# Fitting a helical minibinder to a Bacillota zinc ribbon protein

The surface covered by this binder combines a patch of aromatic side chains, a largely nonpolar stretch of helix, and loops carrying acidic and basic groups. It belongs to a zinc ribbon domain-containing protein from Bacillota, and the binder is a three-helix minibinder of 65 residues. All structures and binding changes described here are computed predictions, not observations.

Target sequence: MWCRNCNIETNEEMCPVCGDSTIEDLPIEIYWCNQCNTPIIQMVNQMDKGICPICGKKTKYLSKDLRPVFPEERLLLEILLNKKINEFITSSVWAVNNRYYIDGKSISIPSKMFQMADIDVIRERLEKHKKYNSYEYFDKHIETFTKANRGRLNYLKEESFEFVKKTASKFEEEKLVHRIINNWPN

Starting binder: SRSRYRILFLILVVFLVDLSSKEKEKIVNLIIKETKKKDKKNEYVKEFIKDLEGYLIYIRRKSKN

The two are predicted to dock like this:
Amino acid sequence: MWCRNCNIETNEEMCPVCGDSTIEDLPIEIYWCNQCNTPIIQMVNQMDKGICPICGKKTKYLSKDLRPVFPEERLLLEILLNKKINEFITSSVWAVNNRYYIDGKSISIPSKMFQMADIDVIRERLEKHKKYNSYEYFDKHIETFTKANRGRLNYLKEESFEFVKKTASKFEEEKLVHRIINNWPN
Amino acid sequence: SRSRYRILFLILVVFLVDLSSKEKEKIVNLIIKETKKKDKKNEYVKEFIKDLEGYLIYIRRKSKN
């Protein structure tokens, strides 16, 4: 549960600090901007949802969560889809579970495809190409994502971790990160 | 919930972007170690550890290339 007023996580239906009703998840939604070729994190109650704050163009809703697809997983995806190696090397690739977004266009991989894959063939192809995997384009896409979303991510971090900061106020950056992790789901 | 761990992971990726590969590896390893001390049976914690391990592989392989 999440209290929007206090920006803290609680197991309670009502916030123990302010008494306001809590919500089940963080108050964010993730959209895709075709022009910027990146996910855009937006607040649930934001009035201008569906409009990219960077370029002003219309965006489309993707999900409430999203993860980057690192080059190693991109290579596996190419193999599973029987694509040429590095076919998606310049693409901005993201995922929710088994649903992949390649430059904002979705493709789902059924769980059985992973189960039915010839592991020895996949391993051989992965080993053959792993040394020459390119990281340049992925790094540029992460940089773009960071620039487009840093303000919102910093807001969520600062508001979410205020309690953790108070308990870790004297600590090295490493210890602060650990306390953030330990208190995030609570 | 899964979205909280995903957002935390995205925050970590953004927060660490300007650090050296050695600093990133040190911090990510430390986060993995501390996260494993928590409820190992929680599926969202397991998924978060998987995400961190994937990031660690990327950090290490990038530094070798």

Each step makes one or more substitutions in the parent, the best binder so far, and is judged against it.

## The aromatic patch and the face of helix 1

Step 1 is Y55→I, in helix 3, where the tyrosine rests against target F70. In the model, this appears to impair binding severely. The variant cannot be placed reliably on the target, so its contacts are unknown. A short, branched isoleucine may be unable to replace the broad contact between rings.

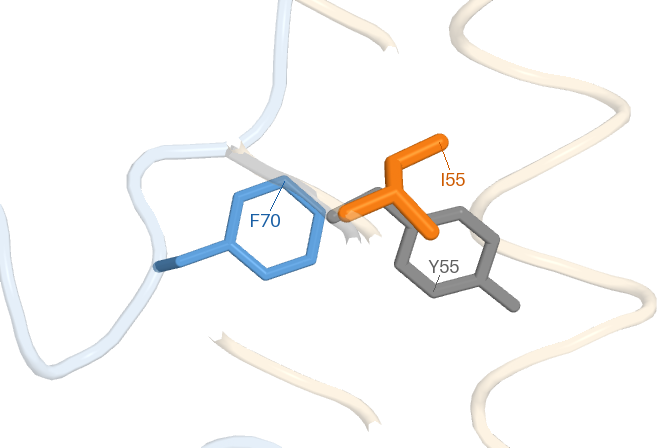
Y55→I laid onto the parent's pose beside target F70, with the old side chain gray, the new one orange and the target's residues blue. Each close-up shows one of several predicted models, with close polar atoms joined by dashes; only those that persist from model to model count as bonds in the text.

Step 2 combines Y5→G + Y58→E + K62→F. Y5, in helix 1, has no lasting target contact. In helix 3, Y58 nestles among target F70, P71, Y135 and F138 and hydrogen-bonds to D139, while K62 touches target Y135 and forms a salt bridge with D139. The variant's predicted hold on the target is much weaker.

E58 still meets target F70 and Y135 and finds new hydrogen bonds, but leaves P71, F138 and D139. F62 keeps only target Y135, and G5 grazes target W2. Lost aromatic packing, the lost salt bridge and glycine's tendency to loosen helices could all contribute.

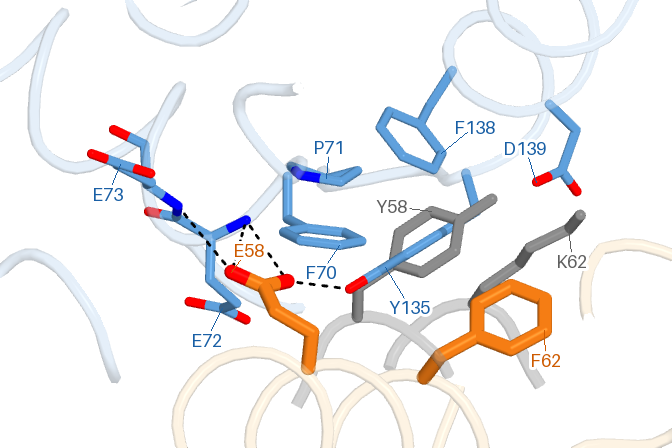
Y58→E + K62→F among target F70, P71, E72, Y135, F138 and D139.

Step 3 changes each helix, with V13→L + I31→F + D51→N. V13 brushes target I142, D51 brushes target R67, and I31 has no regular partner. Interaction with the target is predicted to be strongly disfavored. Yet L13 now sits against target I142 and F31 against target F163 and V164, while N51 stays peripheral. Binder S1 loses its hydrogen bond to target D25, but the contacts do not explain so large a decline.

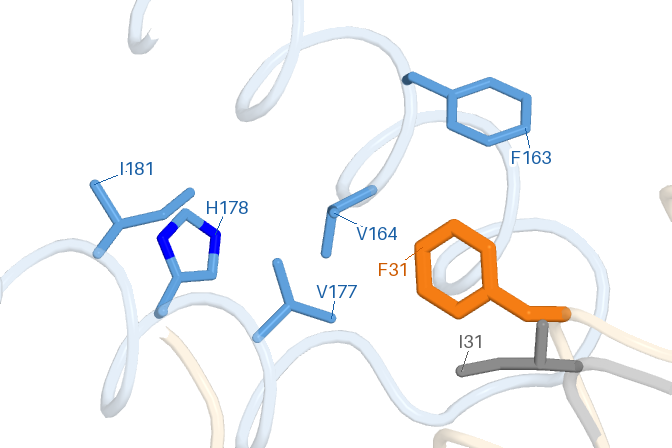
I31→F with target F163, V164, V177, H178 and I181.

Step 4 makes V13→W, at the helix 1 position that only skims target I142. The computed call is far worse. No dependable binding arrangement emerges. Tryptophan may be too bulky here: a light contact does not necessarily mean there is room to fill.

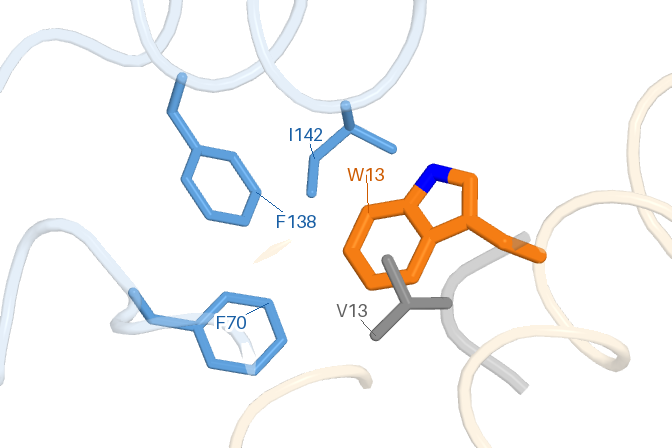
V13→W near target F70, F138 and I142.

Step 5 alters helix 1 with R2→W + Y5→F + L10→N. R2 lies against target D65 and L10 against target F145, while Y5 is unengaged. Predicted binding drops sharply. The binder adopts a different pose, with W2 on target D25, F5 on target D65 and N10 hydrogen-bonded to target S160. Making a hydrophobic contact polar could unseat the helix, although the substitution at position 10 is not separated from the others.

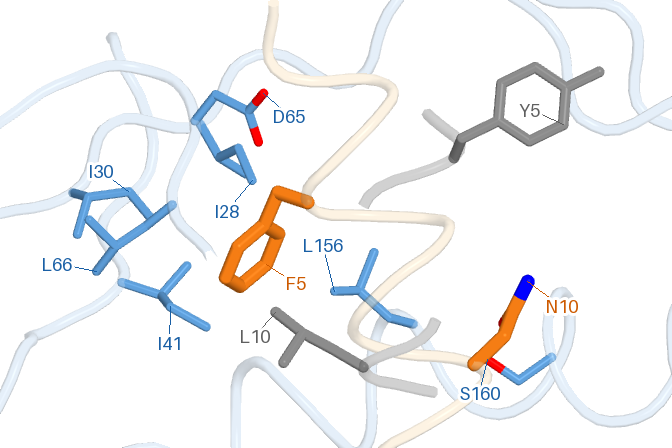
Y5→F + L10→N, with the parent laid onto the new pose, near target I28, D65, L66, L156 and S160.

Step 6 is S1→K + V14→N + K38→T. The terminal S1 hydrogen-bonds to target D25, V14 in helix 1 presses on target F145 and T146, and K38 in helix 2 has no stable contact. With these substitutions, recognition of the target is expected to deteriorate greatly. The model gives no trustworthy pose, and this step alone cannot apportion the loss.

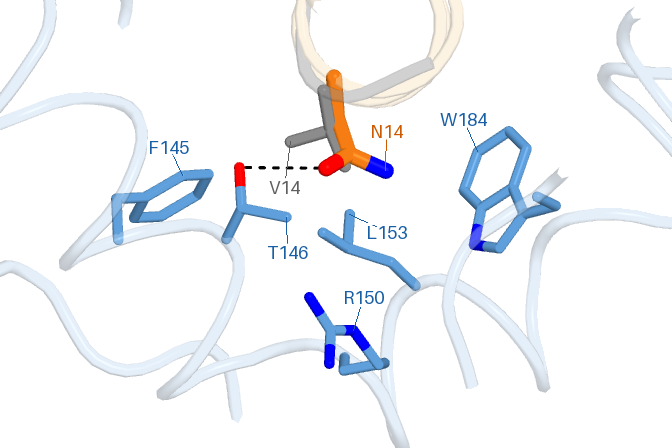
V14→N in the combined variant, with target F145, T146, R150, L153 and W184.

Step 7 takes V14→N alone, replacing the valine that meets target F145 and T146. As modeled, it appears to impair binding severely. Again the placement is uncertain. This substitution is therefore enough to produce a loss like that of step 6. Asparagine is close to valine in size, but its amide is costly to bury and it is poor at supporting a helix, either of which may be the cause.

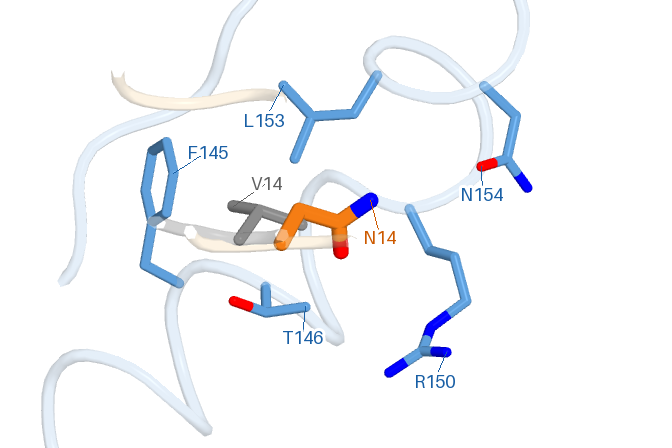
V14→N alone, with target F145, T146, R150, L153 and N154.

Step 8 introduces D18→N + F48→Y + Y55→D. Neither D18, in a loop, nor F48, in helix 3, consistently touches the target, whereas Y55 lies on target F70. The binder's computed hold is far weaker, and no reliable pose is found. Both variants that remove the ring at position 55 fare badly, which suggests that it matters, though here the accompanying substitutions may share the blame.

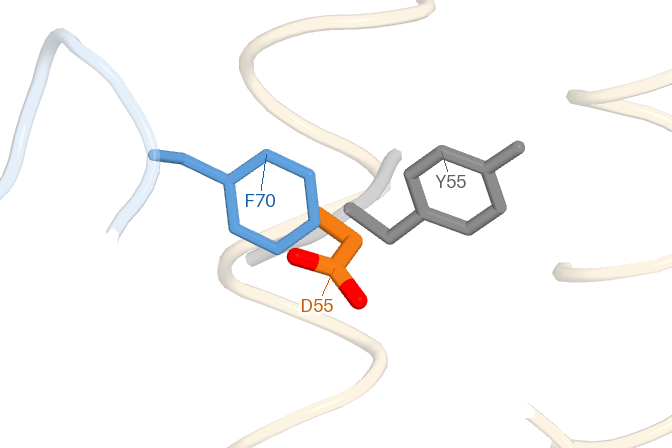
Y55→D laid onto the parent's pose beside target F70.

Step 9 is Y58→I, at the tyrosine that contacts target F70, P71, Y135, F138 and D139. The model has the interaction heavily disfavored. I58 touches target F70, E72 and Y135, but misses P71 and F138 and cannot hydrogen-bond to D139. Binder R6 and R61 also lose their packing on target R67 and E72, respectively. Hydrophobicity alone seems insufficient at a site shaped for a long, flat side chain. The starting design remains the parent.

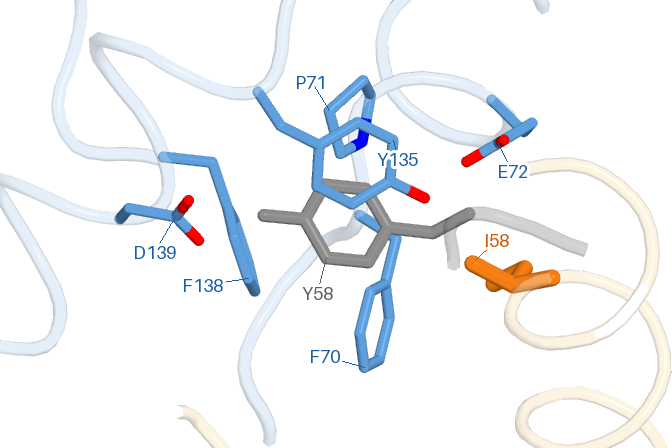
Y58→I among target F70, P71, E72, Y135, F138 and D139.

## Helix 2 and the flanking helices

Step 10 brings together I11→V + E34→L + N65→Q. I11, in helix 1, lies against target L153 and K157. E34, in helix 2, has no settled contact, and the terminal N65 touches target Y135. The predicted verdict is better, and this variant becomes the parent.

V11 meets target L156, K157 and S160, L34 reaches target T167 and A168, and Q65 stays on target Y135. Elsewhere in helix 2, K26 gains target L176 and K33 forms a salt bridge with target E173. A smaller residue at 11 may let helix 1 settle while leucine draws helix 2 in, but no single substitution can take the credit.

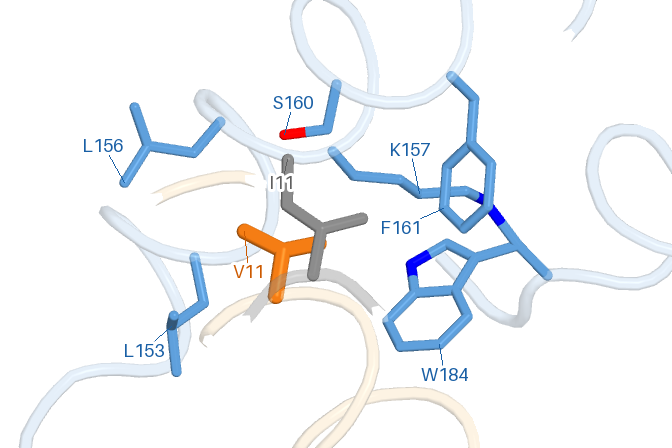
I11→V with target L153, L156, K157 and S160.

Step 11 applies Y5→Q + L34→K + Y58→F. In this parent, Y5 touches target W2 and F163, L34 touches target T167 and A168, and Y58 occupies the aromatic patch, bonded to target D139. Predicted binding stays about level, so the parent is kept. Q5 retains target W2 and K34 retains target T167. F58 preserves the tyrosine's packing without its hydrogen bond, suggesting that the ring matters more than the hydroxyl, although effects within the combination could offset one another.

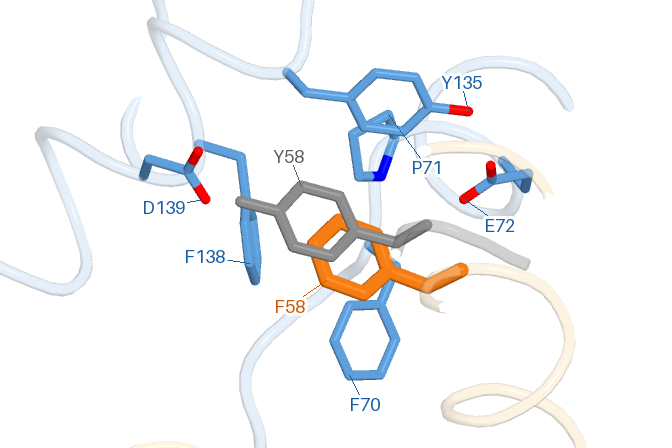
Y58→F among target F70, P71, Y135, F138 and D139.

Step 12 is I31→Y, in helix 2, where isoleucine now rests on target V164. Should it be made, recognition is predicted to deteriorate. Y31 keeps that contact and hydrogen-bonds to the backbone of target S160, but binder V13 loses target P68 and binder I27 loses target L176. A large ring here may shift neighboring side chains away from their partners. That would also fit step 3, where phenylalanine arrives with other changes.

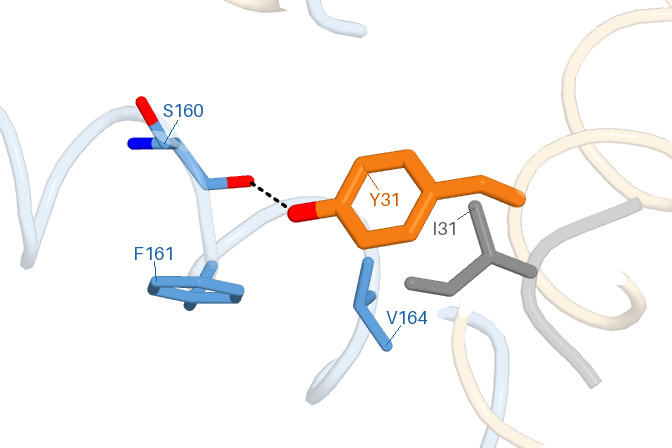
I31→Y beside target S160, F161 and V164.

Step 13 isolates L34→K, replacing the leucine on target T167 and A168. In the model, it appears to leave binding essentially unaffected, and it is not carried forward. K34 still touches target T167, though binder K33 loses its salt bridge to target E173. Lysine's long hydrocarbon stem may stand in for leucine, so the gain in step 10 does not seem to require leucine specifically.

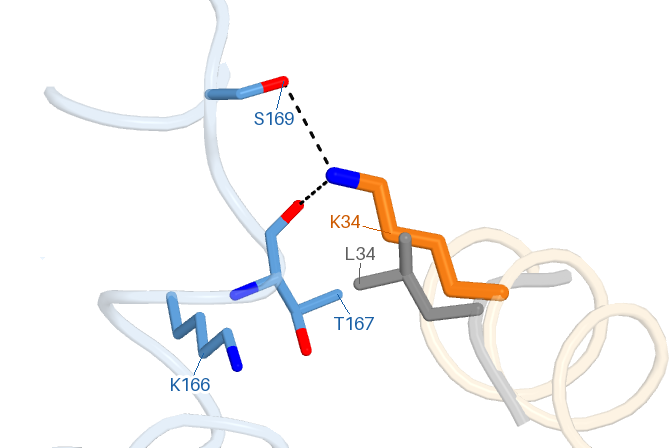
L34→K, with the parent laid onto the new pose, near target K166, T167 and S169.

Step 14 makes Y58→E alone, exchanging the helix 3 tyrosine that sits among target F70, P71, Y135 and F138 and bonds to D139. The binder's predicted grip is weaker. E58 hydrogen-bonds to target Y135 and the backbone of target E72, but gives up P71, F138 and D139 and brings its negative charge close to that of E72. The new polar bonds apparently cannot pay for lost ring packing and charge repulsion.

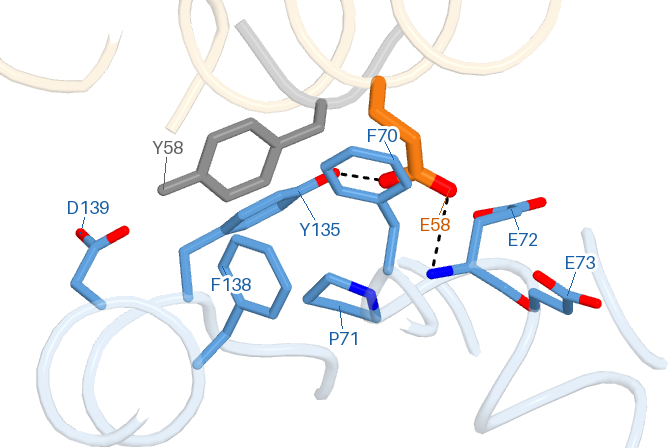
Y58→E among target F70, P71, E72, E73, Y135, F138 and D139.

## The start of helix 1 and the acidic loops

Step 15 is R4→Q. The arginine lies along target W2, I23 and L26, hydrogen-bonds to the backbone of target E24, and pairs with target E159. Under this variant, interaction is expected to be disfavored. Q4 keeps only the packing on target W2 and L26. Shorter and neutral, glutamine probably lacks the reach and charge that this acidic neighborhood rewards.

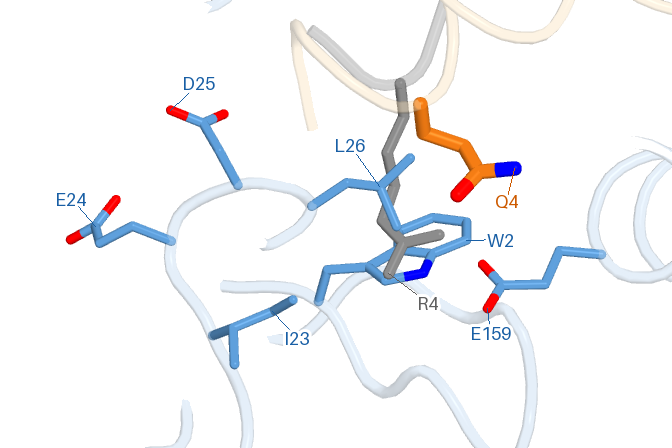
R4→Q with target W2, I23, E24, L26 and E159.

Step 16 is S3→Q, at a serine in only glancing contact with target K64 and D65. The computed call is better, and the variant becomes the parent. Q3 lies against target D25 and L26 and hydrogen-bonds to the backbones of target L26 and K64. Contacts shift along the helix too, with binder R4 trading target W2 for F163, and binder L8 trading target S160 for V164. Glutamine seems long enough to bridge loop segments that serine cannot span.

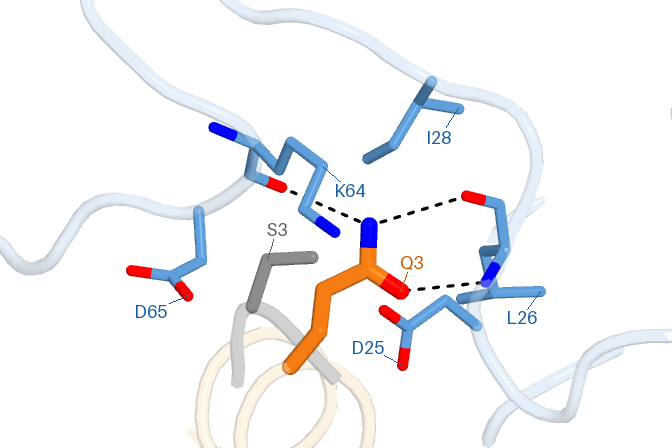
S3→Q with target D25, L26, I28, K64 and D65.

## Beside the target's C-terminal residues

Step 17 makes L19→M in the loop after helix 1, where leucine has no persistent target contact. Modeled binding stays roughly level, and the parent is retained. M19 just brushes target N183, probably too marginal a contact for an exchange of similar nonpolar residues to matter.

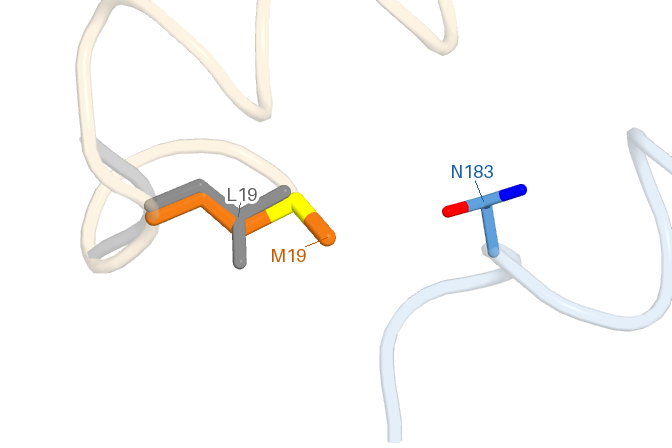
L19→M near target N183.

Step 18 is I27→M, in helix 2, where isoleucine leans on target N183 and W184. With this substitution, recognition is predicted to continue much as before, and the parent stands. M27 keeps both partners and adds target I180. The extra contact may be offset by the cost of ordering a more flexible side chain.

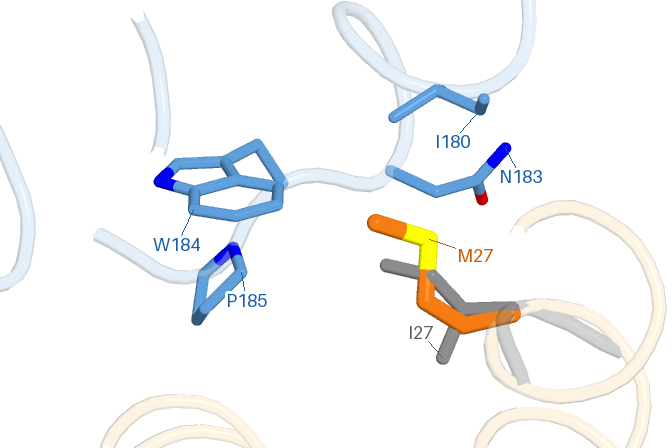
I27→M with target I180, N183, W184 and P185.

## The whole interface

The best design comes from step 16 and carries S3→Q + I11→V + E34→L + N65→Q. It is predicted to bind far better than the starting design, and its interface is modeled with confidence.

Final binder: SRQRYRILFLVLVVFLVDLSSKEKEKIVNLIIKLTKKKDKKNEYVKEFIKDLEGYLIYIRRKSKQ

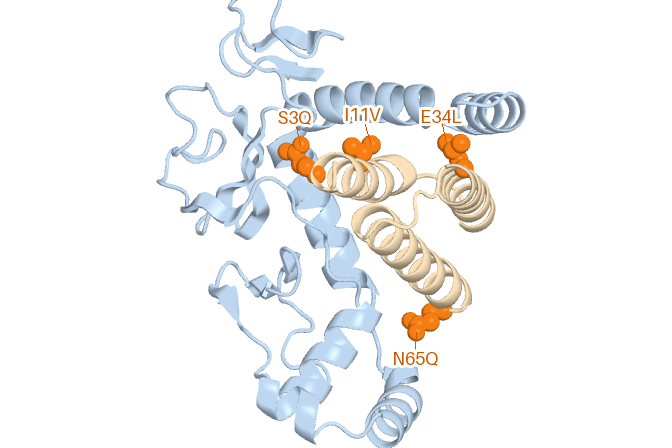
The final complex, with the target pale blue, the binder pale orange and the side chains that differ from the start as orange spheres.

The predictions favor a binder whose helix 1 presents compact, nonpolar side chains: L10 and V14 against target F145, V11 against target L156, K157 and S160, and V13 against target P68 and F70. At the start of that helix they favor long polar residues, with Q3 bonding to the target's loop backbone and a positive R4 pairing with target E159.

In helix 3, they favor aromatic rings at 55 and 58 around target F70, with phenylalanine apparently tolerated at 58. Helix 2 adds a mostly aliphatic surface along target L176, I180 and W184 and allows some latitude, accepting methionine at 27 and, in an earlier parent, lysine at 34.

The same predictions argue against removing either helix 3 ring, placing an acid at 58 beside target E72, or using asparagine at 14, glutamine at 4, tryptophan at 13 or a large aromatic at 31. Several variants gain contacts without any predicted benefit, so each new contact is best weighed against the packing it displaces.